A binder for this site had to cover a patch of greasy strand side chains while also accommodating the acidic, basic and aromatic residues around it. The target was a DUF2147 domain-containing protein from Actinomadura, and the binder was a 94-residue minibinder. All structures were computed, and every effect on binding was a call made from a predicted interface, with nothing measured.

Target sequence: MTILLIPACSNGSAPITGKWRRGQHGETVEFRSDGTVALQDEYAGCTGDYKEEKKKRTYRINLDCGVSRASVTGVVSSDGKRLTVTSIEGKKGEYTRLSG

Starting binder: MIDELKRYFRRKAEENDDVEFTDISESSFTVTNKDTGESAYLELIDDNRLVVVYTDSKGRTYTYTFTREQLRDRAFFRRFIQFLLYLLKIFLFA

The two are predicted to dock like this:
Amino acid sequence: MTILLIPACSNGSAPITGKWRRGQHGETVEFRSDGTVALQDEYAGCTGDYKEEKKKRTYRINLDCGVSRASVTGVVSSDGKRLTVTSIEGKKGEYTRLSG
Amino acid sequence: MIDELKRYFRRKAEENDDVEFTDISESSFTVTNKDTGESAYLELIDDNRLVVVYTDSKGRTYTYTFTREQLRDRAFFRRFIQFLLYLLKIFLFA
């Protein structure tokens, strides 16, 4: 009987982890390896969580912005440099990875 | 202060197809959520008071007045921005 022990290590190498910015001056969003997400601009912010979906580079993202909540789908480009976020209404936002 | 608000909401309009920014004068502008029909008209009067006229989706108007002193407080200014985003239903991540 072979027992396969796999460490339950969620690492920061998941395609979505790291920091992203909308356009040149828009809000930033950070996806952390612990499954949390923080989004902010110069005045407002949201926090939440994300989970990987069955499709490659596809994530469900849930945000609490205080007076509002959002559930969106994020897809990371194959080169890892772009993140496209789509709301349930089909509205899209484009983010670029910050290479700080 | 009015230029900072204009820059912020102009950017929101560039980022969100449902948000419209209308530059009216050196001291005033309107932001509209085209999806809901809600709008806010902002005007700095006498370099001392900021008046916000919010129009909801049914055309009802609500007027709020803030002093320059209040809006110079950065914590208050942040809450003021958040208040406008809430009224207009502008979500940061959409």

In the starting model, the binder's first helix faced target R22, H25, E27, D41 and E42, and its first and third helices shared target Y43. Its C-terminal loop laid L92 and F93 against the hydrophobic patch. Each round was built on the parent sequence, the best design up to that point.

Round 1 changed K to E at position 12, E to M at position 15 and Y to L at position 86. Put simply, the binder was predicted to stick far less tightly. No reliable pose emerged. In the parent, binder K12 had formed salt bridges with target E27 and D41, so reversing its charge plausibly brought repulsion. Binder E15 had rested on target R22 and binder Y86 on target V67, and either replacement could have contributed.

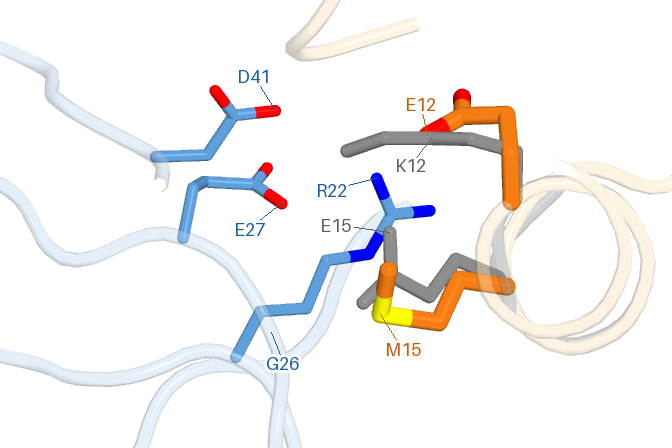
Binder substitutions K to E at position 12 and E to M at position 15 near target R22, E27 and D41, with old side chains gray, new ones orange and target residues blue. Here and below, any dashes link polar atoms that lie close in one sampled model; some don't hold up in repeat predictions, and the text doesn't count them.

Round 2 changed E to Y at position 4, Y to R at position 8 and E to A at position 15, all in the first helix. Compared with the parent sequence, these were predicted to reduce affinity sharply. The variant could not be placed with confidence. Binder E4 had hydrogen-bonded to target Y43, while binder Y8 had hydrogen-bonded to target D41 and leaned on Y43. Arginine might seem suited to an acidic loop, but it probably could not replace that ring.

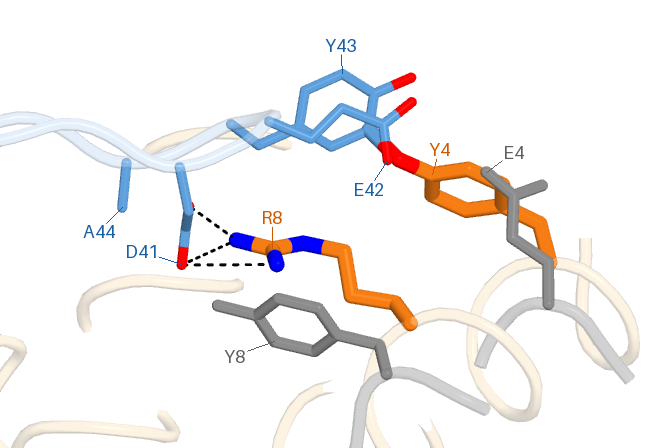
E to Y at binder position 4 and Y to R at position 8, beside target D41, E42 and Y43.

As for round 3, with I to L at position 2 and R to N at position 11, the modelled binder ended up binding about as well as before. Position 2 made no lasting contact either way. Binder N11 gave up the arginine's contact with target H25 and its salt bridges to D41 and E42. However, binder R7 now paired with target E42, which may have compensated. The parent stayed unchanged.

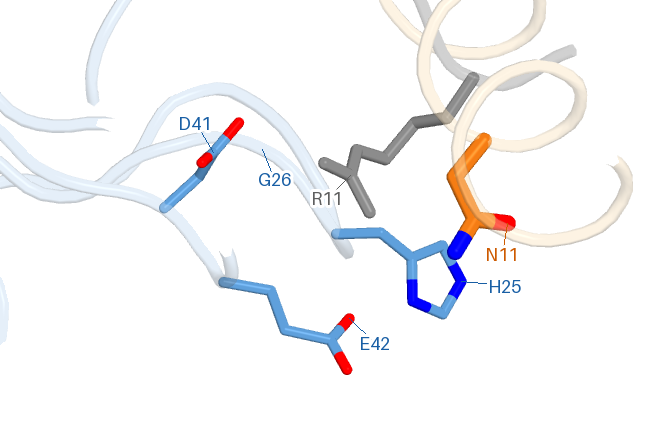
R to N at binder position 11, near target H25, D41 and E42.

Round 4 changed I to V at position 81, F to M at position 93 and A to Q at position 94. The set was likely beneficial for binding, by prediction, and became the parent. In the third helix, binder V81 kept the contact with target Y43. Binder M93 reached the same hydrophobic residues as the phenylalanine (target V29, L39, I61, L63, V72, V85 and Y95) and added a backbone hydrogen bond to target E27. Binder Q94 settled on target A70, where the alanine had only grazed R22. Flexible methionine may have let the tail seat better, though no substitution was tested alone.

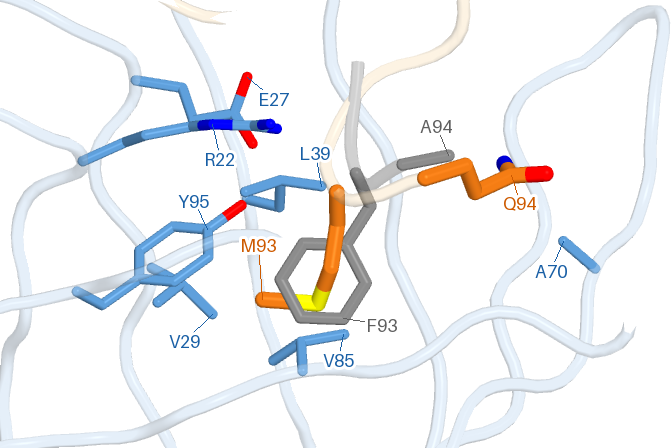
F to M at binder position 93 and A to Q at position 94, with target E27, V29, L39, A70, V85 and Y95.

Round 5 changed E to L at position 15 and V back to I at position 81, and predicted affinity decreased relative to the parent. Binder L15 touched target G26 but lacked the glutamate's hydrogen bonds involving target R22 and G26, and binder R11 lost its salt bridge to target D41. Binder I81 still met target Y43. Removing an acid from beside target E27 was evidently not enough in this combination.

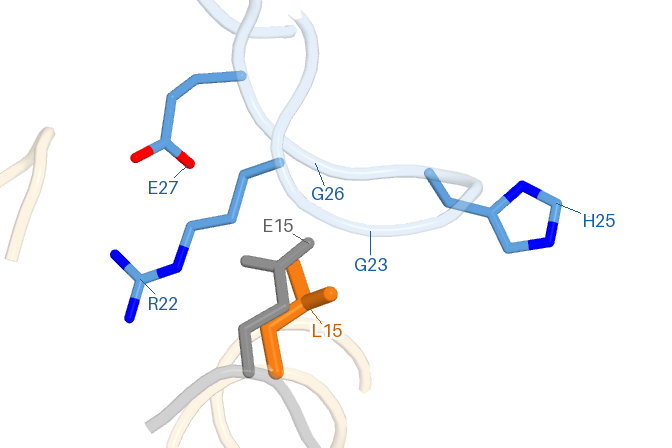
E to L at binder position 15, near target R22, G26 and E27.

Round 6 changed Y to R at position 8 and R to N at position 11, which greatly weakened the predicted association and left no trustworthy pose. Binder Y8 had lain across target D41, E42 and Y43, and binder R11 had paired with both acids. Since N11 had been tolerated in round 3, losing the tyrosine was the likelier cause.

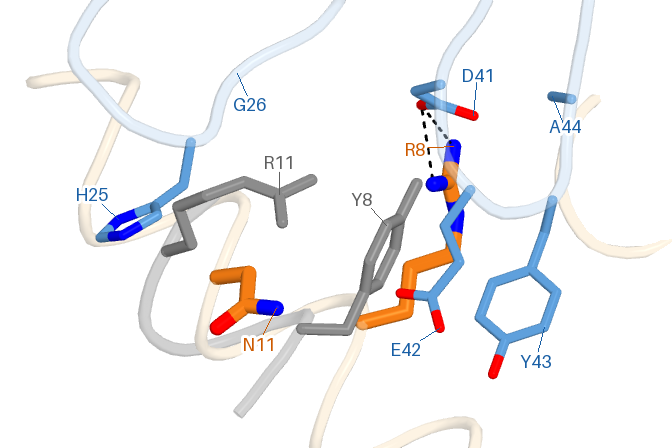
Y to R at binder position 8 and R to N at position 11, with target H25, D41, E42 and Y43.

Round 7 changed D to W at position 35 and L to D at position 92, both in loops. In short, the binder was expected to hold on far less tightly. Binder W35 still touched target K91 but could not keep the salt bridge. Binder L92 had nestled among target E27, L39, Q40, A44 and C46, whereas D92 touched only A70, and neighbouring M93 lost target V72. A carboxylate is costly to bury, which probably displaced the tail.

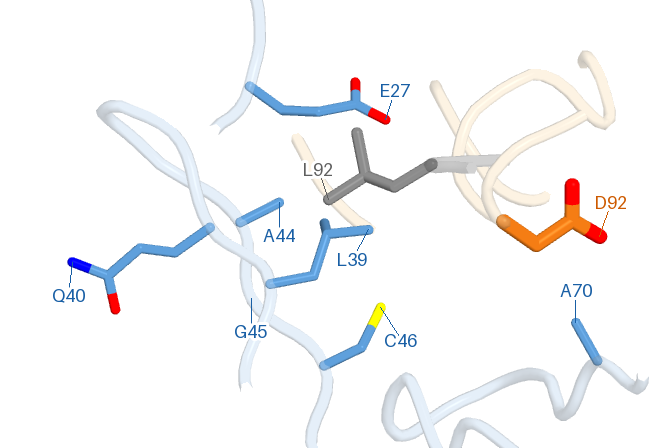
L to D at binder position 92, among target E27, L39, Q40, A44, C46 and A70.

Round 8 changed K to R at position 12, V to E at position 81 and L to V at position 85. Against the parent, these were predicted to cut affinity severely, and no dependable pose was found. Binder R12 retained the charge that had paired with target E27 and D41, and binder L85 had only brushed target A44. Suspicion therefore fell on binder E81, which put an acid where a nonpolar side chain had met target Y43.

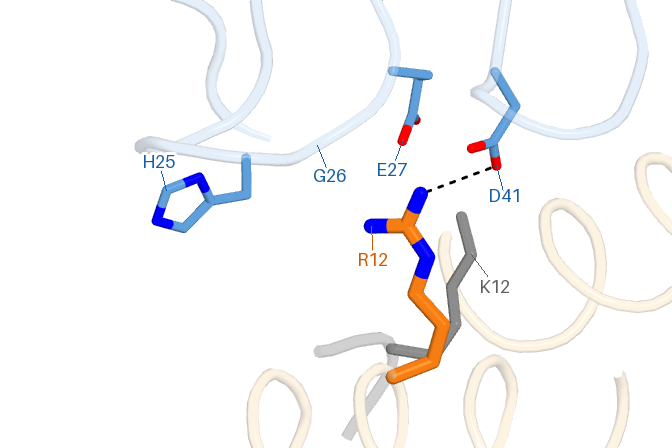
K to R at binder position 12, near target E27 and D41.

With E to V at position 15 and D to N at position 18 in round 9, the binder ended up binding better in the prediction, and this became the parent. Binder V15 rested on target R22 and removed the like charge near target E27. Yet binder N18 gave up a salt bridge to target K91, and binder R11 lost its bridge to target D41. Given round 5, charge relief alone seemed insufficient, and the compact shape of valine may have mattered.

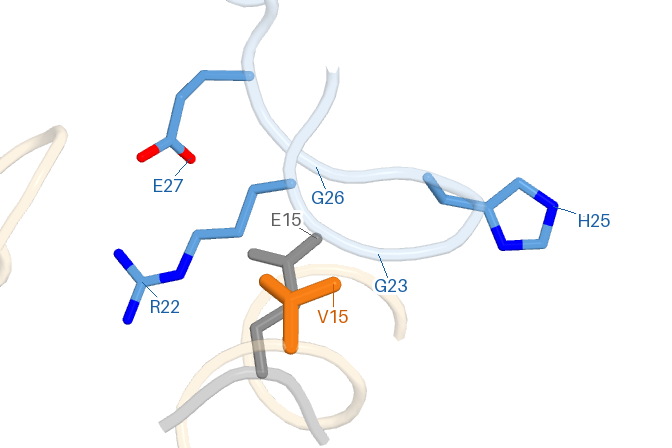
E to V at binder position 15, beside target R22, G26 and E27.

Round 10 changed R to N at position 11 and R to K at position 74, a pair judged likely to benefit binding and carried forward. Binder N11 stayed on target H25, and binder R7 took over the salt bridge to target E42. In the third helix, K74 dropped the arginine's faint contact with target Y43. Binder Q82 also lost target A44, and binder Q94 lost a backbone hydrogen bond to target R22, so the contacts did not explain the gain.

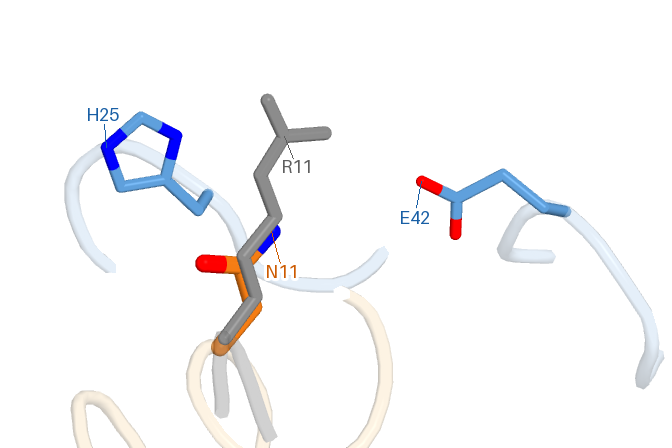
R to N at binder position 11, with target H25 and E42.

Round 11 changed N to Q at position 11, V to T at position 15 and R to V at position 78, after which computed affinity fell far below the parent's. Binder Q11 kept target H25, and binder T15 kept target R22 but lost G26. Binder V78 still touched target Y43 but could not supply the arginine's hydrogen bonds to the backbone of target E42 and Y43, plausibly the main cost.

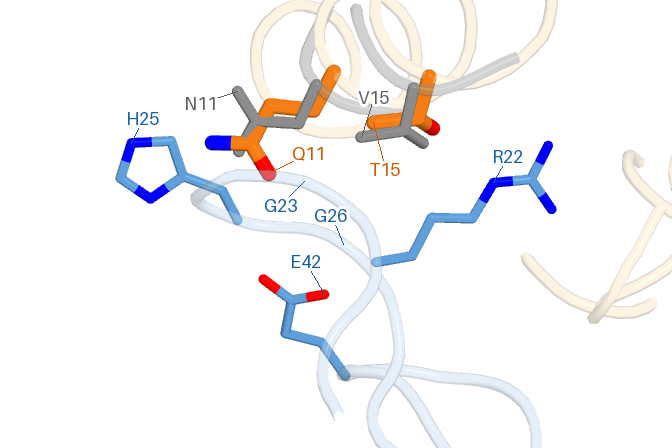
N to Q at binder position 11 and V to T at position 15, near target R22, H25 and G26.

Round 12 changed V to A at position 81 and Y to K at position 86, which weakened the modelled association relative to the parent. Binder A81 still met target Y43, and binder K86 still met target V67. The partners offered no explanation, although a smaller side chain and a charged one might each cover these surfaces less well.

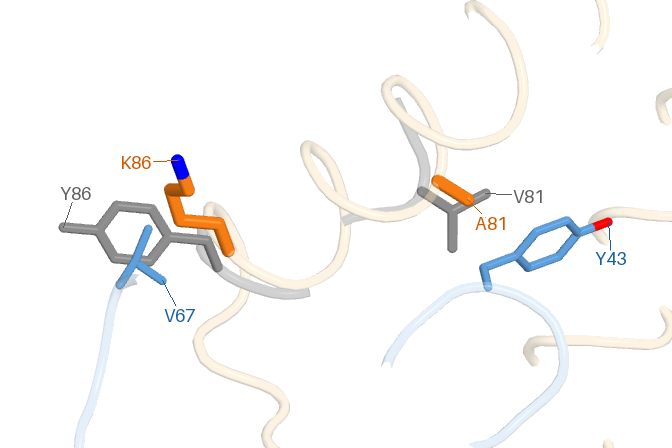
V to A at binder position 81 and Y to K at position 86, against target Y43 and V67.

Round 13 changed V to W at position 15 and D to E at position 35. Simply put, the predicted grip became much looser. Binder W15 lay on target R22 and E27 but lost the backbone hydrogen bond to R22, perhaps through its bulk. The longer binder E35 no longer paired with target K91 and instead approached the like charge of target E89.

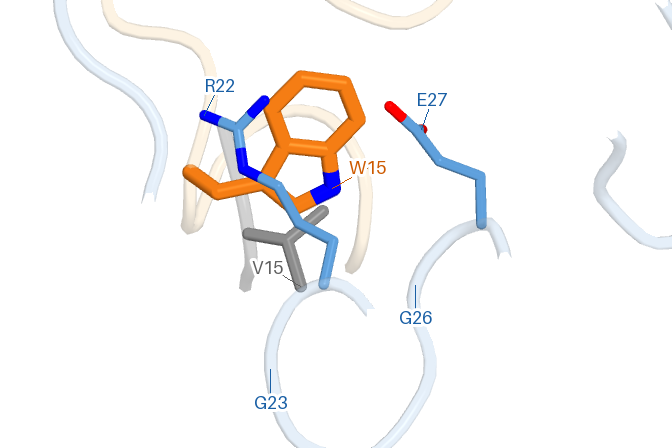
V to W at binder position 15, beside target R22, G26 and E27.

Round 14 changed N to R at position 11 and D to G at position 35. These were predicted to roughly preserve affinity, and the parent was retained. Binder R11 kept target H25 and regained a salt bridge to E42, while binder G35 let go of target K91. The effects may have cancelled, or neither salt bridge mattered much.

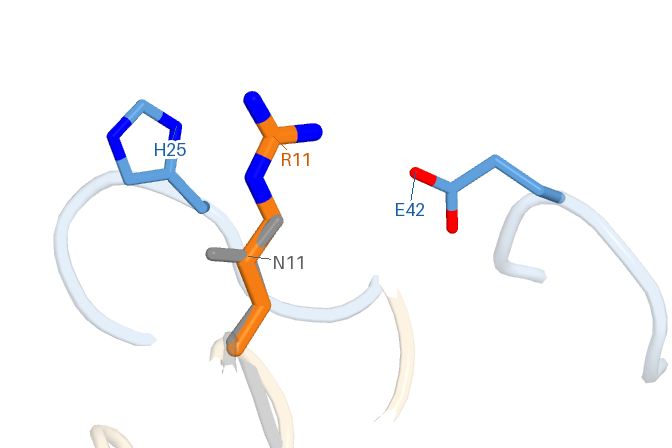
N to R at binder position 11, with target H25 and E42.

In round 15, with Y to N at position 8, F to Y at position 77 and M to K at position 93, the binder came out binding far worse in the prediction. It had no convincing pose. Binder Y8 and F77 had both pressed on target Y43, and binder M93 had filled the hydrophobic patch. Losing the ring at position 8 or burying a lysine could each have sufficed.

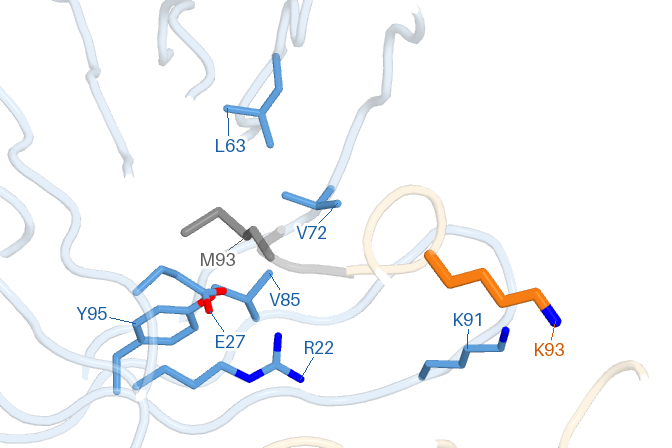
M to K at binder position 93, laid onto the parent's pose among target L63, V72, V85 and Y95.

Round 16 changed N to E at position 11, K to E at position 12 and Q to A at position 94, a set predicted to be strongly detrimental to binding. Binder E11 sat near target E42, and binder E12 exchanged its salt bridges for a like-charge approach to target E27. Binder A94 left target A70, and L92 slipped off target E27, Q40 and A44. As in round 1, repulsion from the acidic rim was a reasonable inference.

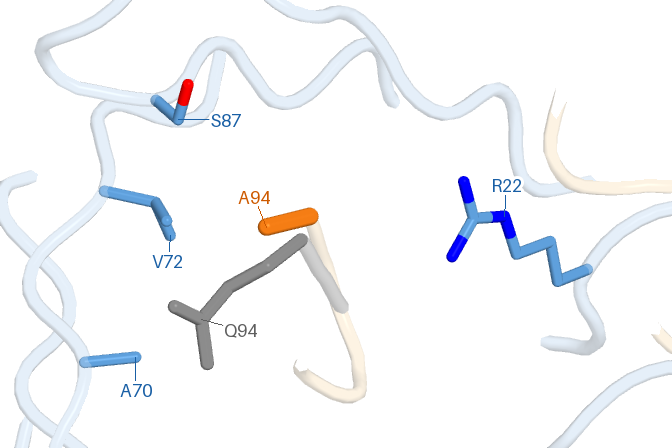
Q to A at binder position 94, near target R22, A70, V72 and S87.

The best design came from round 10 and carried the substitutions of rounds 4, 9 and 10. Its interface was confidently modelled, and it was predicted to bind far better than the starting binder.

Final binder: MIDELKRYFRNKAEVNDNVEFTDISESSFTVTNKDTGESAYLELIDDNRLVVVYTDSKGRTYTYTFTREQLRDKAFFRRFVQFLLYLLKIFLMQ

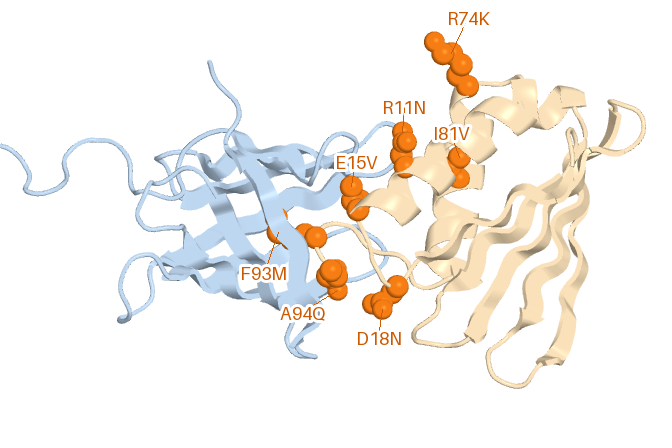
The final complex, with the target pale blue, the binder pale orange and side chains that differ from the start as orange spheres.

Because substitutions always came in groups, the lessons for single positions remained inferences. The predictions favored a nonpolar tail, with binder L92 against target L39, A44 and C46, binder M93 in the hydrophobic patch, and Q94 beside it on target A70. Around target Y43, they favored aromatic binder residues at positions 8 and 77, valine at 81, and an arginine at 78 that could bond to the target backbone.

At the acidic rim, the predictions favored binder K12 facing target E27 and D41, with an arginine at position 7 or 11 reaching target E42. Compact valine suited binder position 15 beside target R22, while binder D35 could pair with target K91 but seemed dispensable. They disfavored designs with charges at binder positions 81, 92 or 93, acids at 11 or 12, bulky side chains at 15, or no tyrosine at 8.